# Fitting a nanobody to a phage tail assembly chaperone

A proline sits at the start of a helix, with a polar loop just before it and a phenylalanine just after. It is the landmark of this site on a tail assembly chaperone from an unclassified Caudoviricetes phage.

The target, possibly one domain of the protein: MTMNKTTGQFETADGTVHEGIRIMLQDKLQLERTARIKKWDVQESPFTTTAFLVWHAAKREKITELSFEEFSDQIIDATMDTEGDDSDLAQS

The starting nanobody: QVQLQESGGGLVQPGGSLRLSCAASGSVSSLTSMGWYRQAPGKQREPVAISLPKGKTEYAEPVKGRFTISRDNAQNKVYLQMNSLKPEDTAVYYCWLFDYVDLTMSWGQGTQVTVSS

Every structure and binding effect here comes from computer prediction, with nothing measured at the bench. Numbering runs sequentially along each chain, without an antibody scheme.

At the outset, the nanobody's I50, L52, W96 and Y100 surround that proline, the target's P46, while CDR3 also runs along the target strand carrying M80 and T82. Each mutant makes replacements in the nanobody and is compared with the parent, the best design so far.

## The strand and the rim

Before M105L in CDR3 goes on the order sheet, is it predicted to hurt binding?

Result: Yes, predicted binding suffers. Methionine lies against the target's T50, T79 and M80 and forms backbone hydrogen bonds with T82. Leucine keeps only the M80 contact, suggesting that its branched shape fits poorly beside the strand. M105 stays.

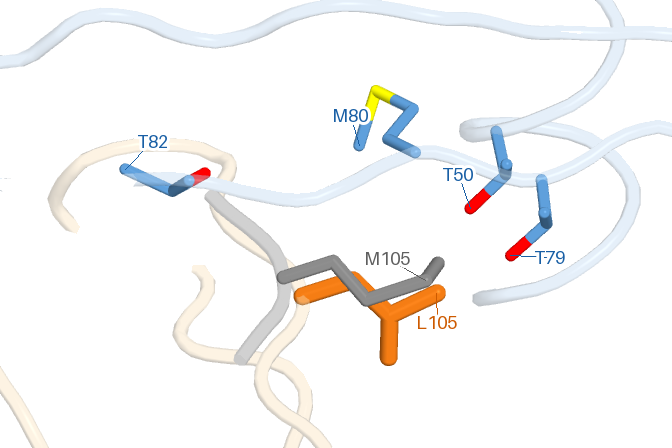
M105L beside the target's T50, T79, M80 and T82, with the old side chain gray, the new one orange and target residues blue. Throughout, dashed lines are the polar contacts of just the one model drawn; the text follows the consensus of the predictions, so the two can differ.

Should E58Q in CDR2 be considered a gain-of-binding mutant?

Result: Yes, it gains binding in the prediction. Glutamate has no steady contact, and glutamine only grazes the target's E44 and F47. Removing a negative charge near E44 may ease repulsion. This mutant becomes the parent.

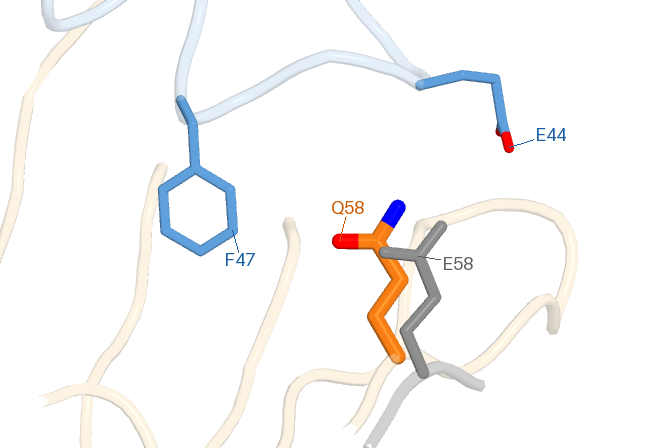
E58Q with the target's E44 and F47.

True or false: K54Y in CDR2 binds less tightly than the parent?

Result: True, it is predicted to bind less tightly. Lysine brushes the target's D41 and E44, whereas tyrosine hydrogen-bonds to Q43. The new bond apparently cannot pay for placing a bulky ring beside this acidic loop. K54 stays.

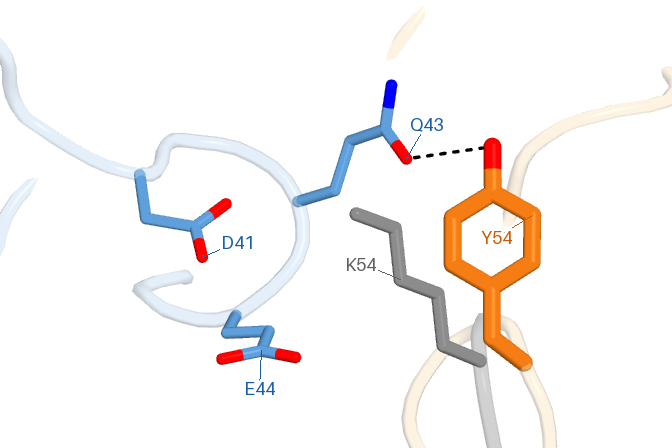
K54Y with the target's D41, Q43 and E44.

## CDR3 and the helices

What happens to binding with D102V in CDR3?

Result: It likely goes down, according to the model. Both residues hydrogen-bond to the target's K28 through their backbone, so the contacts don't explain the loss. Aspartate's charge may suit the nearby lysine, and it is kept.

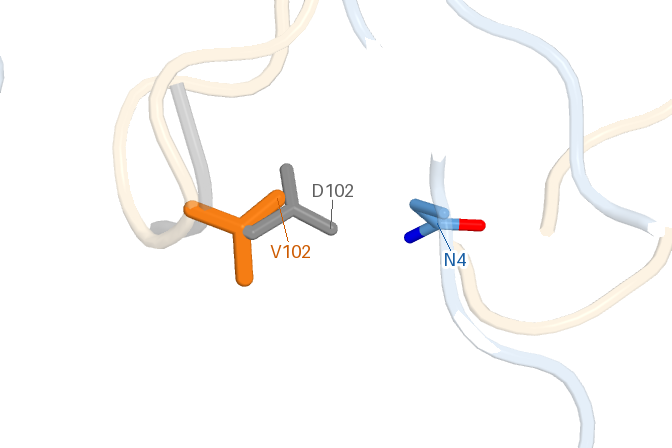
D102V with the target's N4.

Would ordering L31K and T32V in CDR1 together with M105Q in CDR3 cost any binding?

Result: No, the prediction is essentially neutral. K31 rests on the target's Q43 as leucine did, and position 32 still has no steady partner. Q105 preserves the backbone bonds to T82 and adds hydrogen bonds to T50 and the M80 backbone. Unlike leucine, glutamine is unbranched near the backbone, which may suit this spot, though the combination hides individual effects. The parent is unchanged.

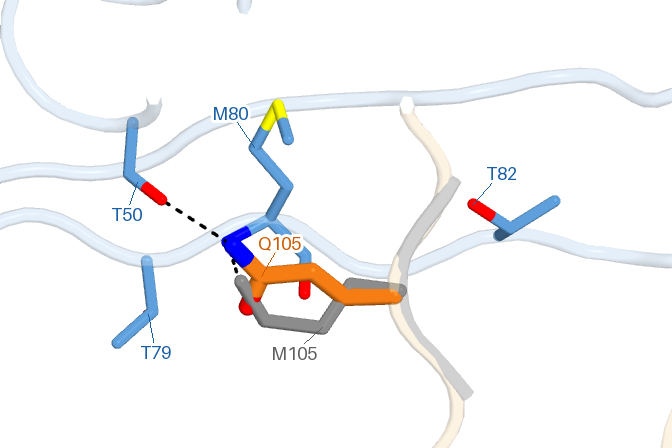
M105Q with the target's T50, T79, M80 and T82.

Does F98R in CDR3 count as a gain of binding?

Result: No, it loses predicted binding. The ring's packing against the target's T49 and M80 gives way to a hydrogen bond with T50. The nanobody's W96 also loses contact with P46, and its M105 with T50. A charged group seems a poor substitute in this nonpolar cluster, and F98 stays.

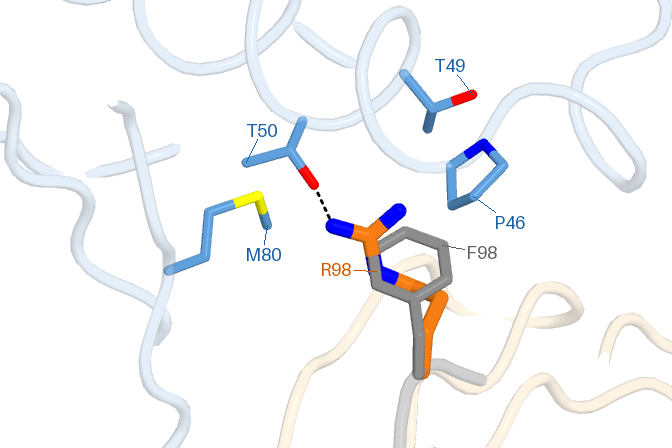
F98R with the target's P46, T49, T50 and M80.

True or false: I50F in CDR2 loosens binding?

Result: True, the modelled binding is weaker. Either side chain touches the target's F47, so the larger ring finds no new partner. Crowding is possible, though the contacts don't show it. The parent keeps I50.

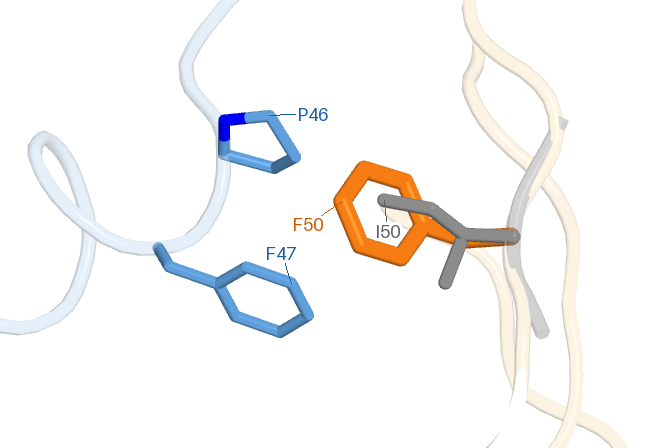
I50F with the target's P46 and F47.

Where does binding go with F98A in CDR3?

Result: It is predicted to fall sharply. Alanine reaches neither T49 nor M80 on the target and makes no other steady contact. Together with the arginine mutant, this suggests that the position needs nonpolar bulk between helix and strand. F98 remains.

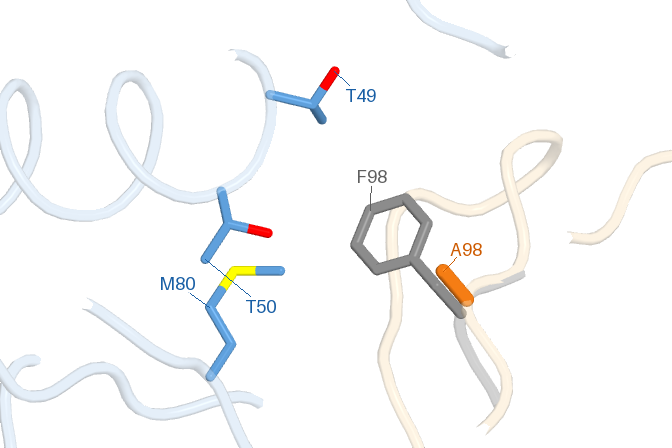
F98A with the target's T49, T50 and M80.

## Around the proline

Before ordering Y100S in CDR3, should we expect it to hurt binding?

Result: No, it helps in the prediction. Serine touches the target's V42 and Q43 just as tyrosine did. Elsewhere, the nanobody's K54 gains a salt bridge to D41 and a backbone hydrogen bond to E44, and its Y37 meets T79, although its L31 and F98 lose some packing. A smaller residue may let the surfaces settle together differently. This is the new parent.

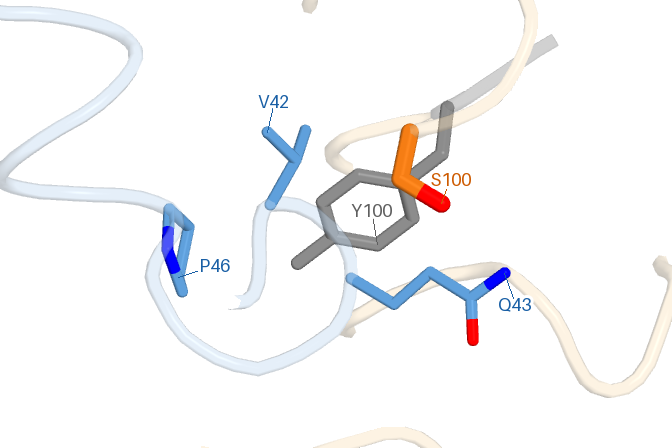
Y100S with the target's V42, Q43 and P46.

Is S33V in CDR1, with D102S and T104I in CDR3, a gain-of-binding combination?

Result: No, it loses a great deal of predicted binding. V33 presses on the target's P46, which serine only skimmed. S102 loses the backbone hydrogen bond to K28, while I104 keeps threonine's contact with T82. Crowding at the proline or the lost bond could be responsible, and none of these replacements is kept.

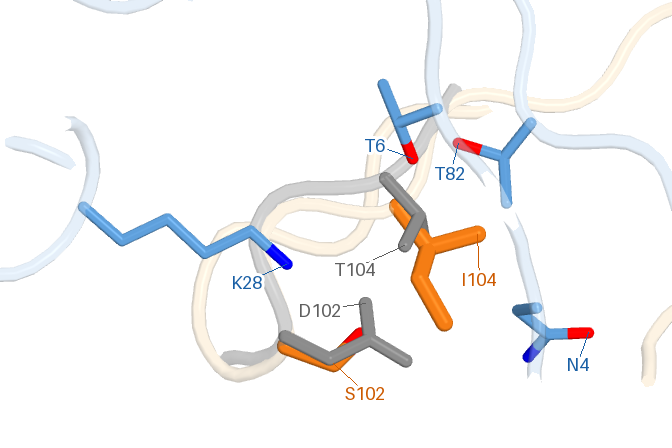
T104I and D102S with the target's N4, T6, K28 and T82.

True or false: S33D alone binds less tightly than the parent?

Result: True, and by a wide margin in the model. The nanobody adopts a different pose, in which aspartate hydrogen-bonds to the target's Q30 and forms a salt bridge with the target's R33. The original spot by Q43 and P46 probably accommodates a charge poorly. Serine stays.

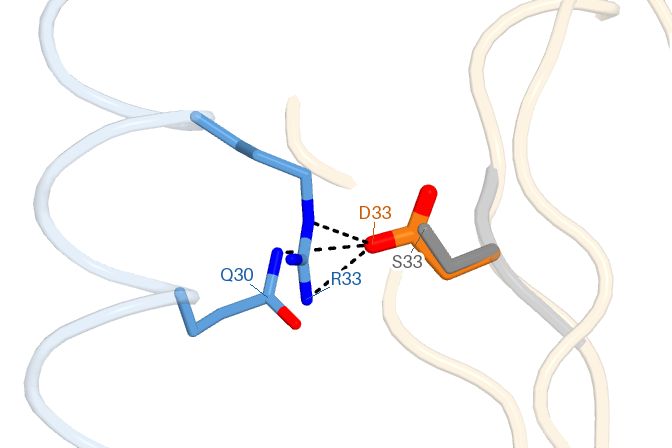
S33D with the target's Q30 and R33, the old binder laid onto the new pose.

What happens to binding with L31F in CDR1 plus I50V and K54R in CDR2?

Result: It likely goes up, the model says. F31 lies against the target's Q43, which leucine only grazed. V50 keeps F47 but lets go of P46, and R54 preserves lysine's contacts with D41 and E44. The nanobody's framework Y37 also gains a hydrogen bond to D77. No single replacement can take the credit, and all three enter the new parent.

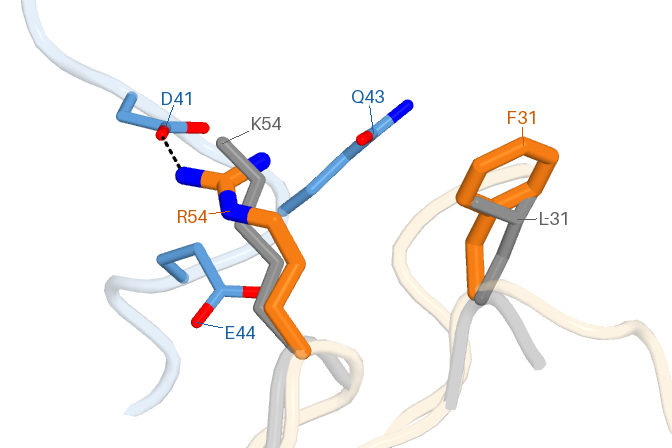
K54R and L31F with the target's D41, Q43 and E44.

Would an order for S33L in CDR1 with V50F and P53R in CDR2 mean giving up binding?

Result: Yes, predicted binding suffers badly. L33 and F50 retain contact with the target's P46 and F47, respectively, and R53 adds a salt bridge to D41 and a hydrogen bond to Q43. But the nanobody's Y37 loses D77, and its R54 loses the backbone bond to E44. Enlarging all three side chains may push the surfaces out of register. The parent stands.

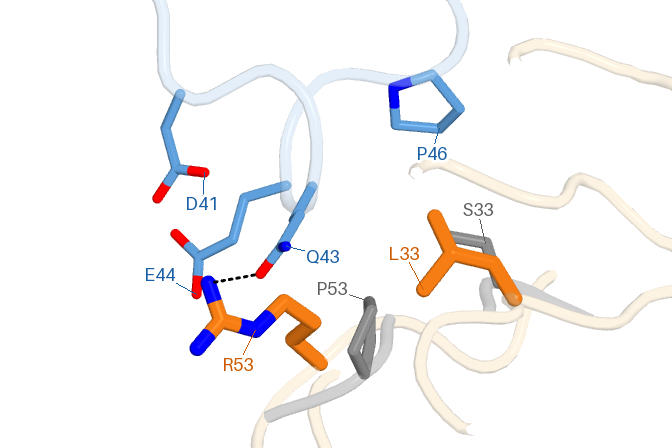
P53R and S33L with the target's D41, Q43, E44 and P46.

## Along the polar loop

Should P53S in CDR2 be called a gain-of-binding mutant?

Result: No, predicted binding is neutral. Proline rests on the target's Q43 and E44, and serine hydrogen-bonds to both. Meanwhile the nanobody's F98 loses M80 and its M105 loses T50, so gains and losses may cancel. P53 stays.

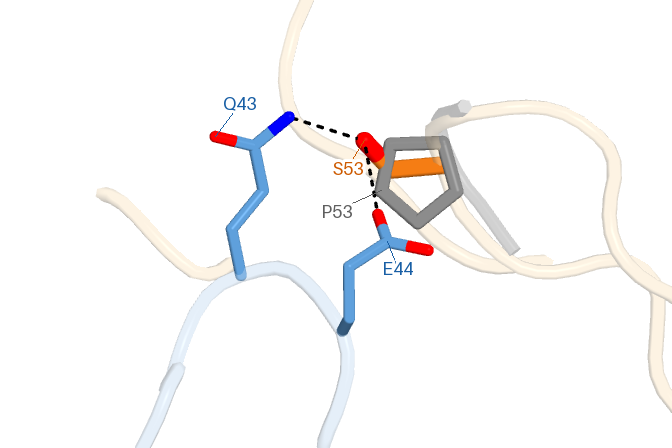
P53S with the target's Q43 and E44.

True or false: S33Y in CDR1 weakens binding?

Result: True, predicted binding is far weaker. Serine simply sits against the target's P46, while tyrosine adds packing on Q43 and S45 and hydrogen bonds to the backbone from V42 to S45. Yet the nanobody's Y37, V50 and P53 all lose packing. The ring seems to act as a wedge, making contacts at its neighbors' expense. Serine is retained.

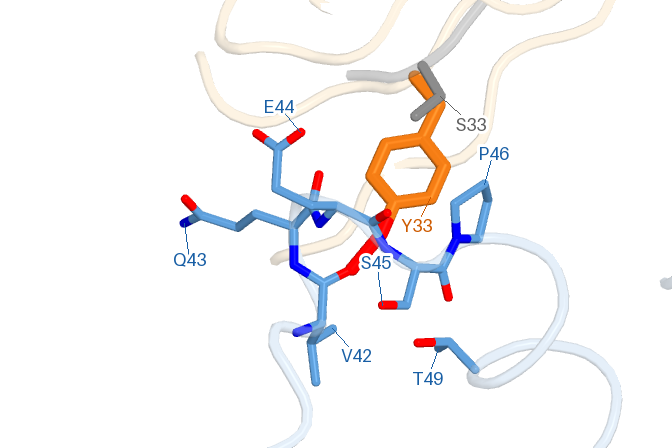
S33Y with the target's V42, Q43, E44, S45, P46 and T49.

How does binding respond to R54S in CDR2?

Result: It likely stays put in the model. Serine gives up the salt bridge to the target's D41, but keeps the backbone bond to E44 and adds a side-chain hydrogen bond there. Positive charge thus looks dispensable, and the earlier tyrosine's trouble may have been its shape. The parent keeps R54.

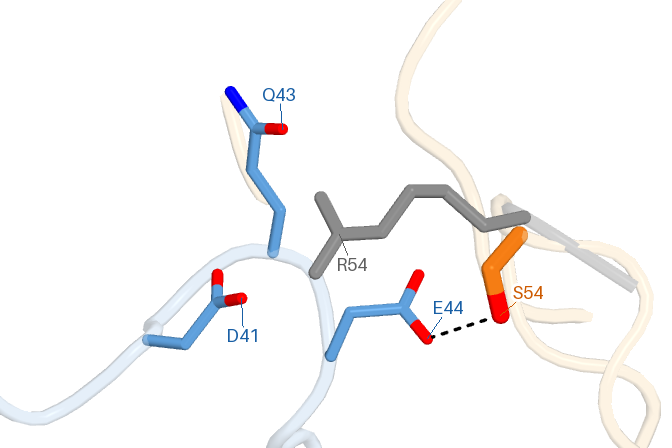
R54S with the target's D41, Q43 and E44.

Before F31P in CDR1 is ordered, does it look harmful to binding?

Result: No, it is predicted to be essentially neutral. Proline leans on the target's Q43 as phenylalanine does, so this contact apparently needs no aromatic ring. F31 is retained.

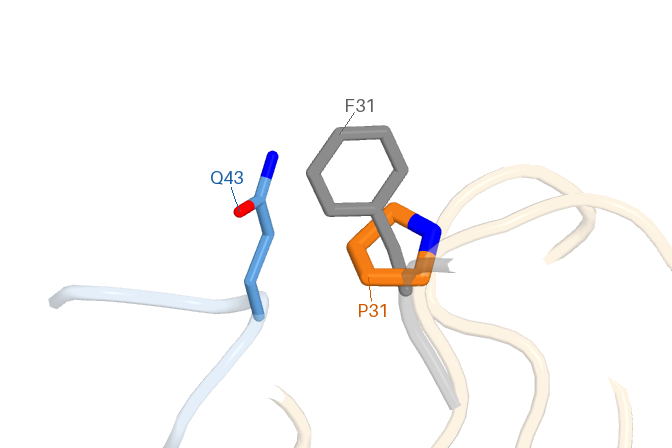
F31P with the target's Q43.

Does S100L in CDR3 qualify as a gain of binding?

Result: No, the computed loss is large. Leucine keeps the target's Q43 but loses V42, while the nanobody's Y37 parts from D77 and its W96 from F47. As with the original tyrosine, bulk here seems to interfere with seating elsewhere. S100 stays.

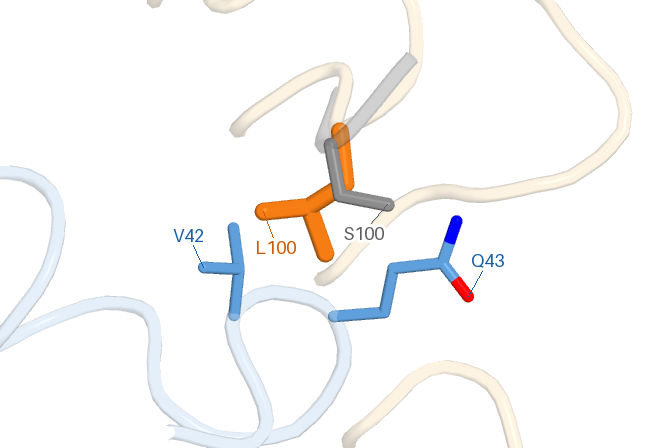
S100L with the target's V42 and Q43.

True or false: L52V in CDR2 binds less tightly than the parent?

Result: False; predicted binding is roughly equal. Valine reaches the target's E44 and P46 just as leucine does, so the shorter side chain appears sufficient. The parent keeps L52.

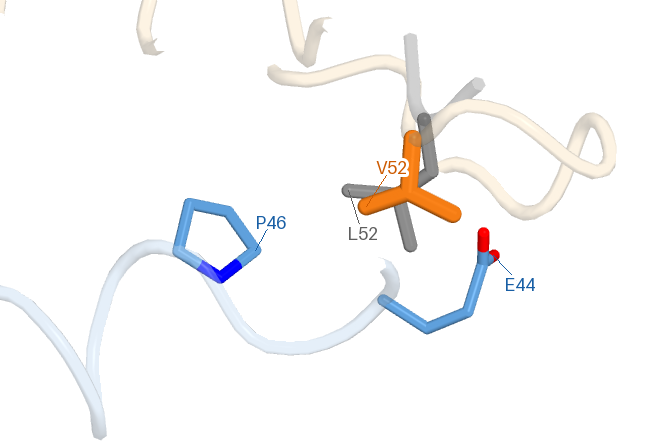
L52V with the target's E44 and P46.

## What this target wants

The best design carries L31F, I50V, K54R, E58Q and Y100S. Its modelled interface is confident, and it is predicted to bind far better than the start.

Its sequence: QVQLQESGGGLVQPGGSLRLSCAASGSVSSFTSMGWYRQAPGKQREPVAVSLPRGKTQYAEPVKGRFTISRDNAQNKVYLQMNSLKPEDTAVYYCWLFDSVDLTMSWGQGTQVTVSS

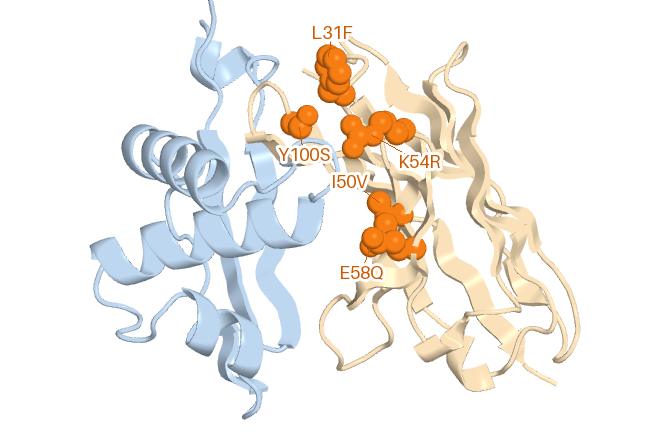
The final complex, with the target pale blue, the nanobody pale orange and side chains that differ from the start as orange spheres.

The predictions favor a nonpolar core around the target's P46, F47, T49 and M80, supplied by the nanobody's V50, L52, W96 and above all F98. They favor keeping M105's backbone paired with the target's T82, flanked by the nanobody's W107 and Y37 along the same strand. On the nanobody's rim, aspartate is preferred to valine at 102, near the target's K28, and neutral glutamine to glutamate at 58.

Facing the target's polar loop, the predictions favor small serines at nanobody positions 33 and 100, while 31, 53 and 54 allow more variety. They argue against bulk or negative charge at 33, large side chains at 100, aromatic rings at 50 and 54, leucine at 105, and shrinking or charging 98. Extra hydrogen bonds bring little predicted benefit when they disturb the surrounding fit.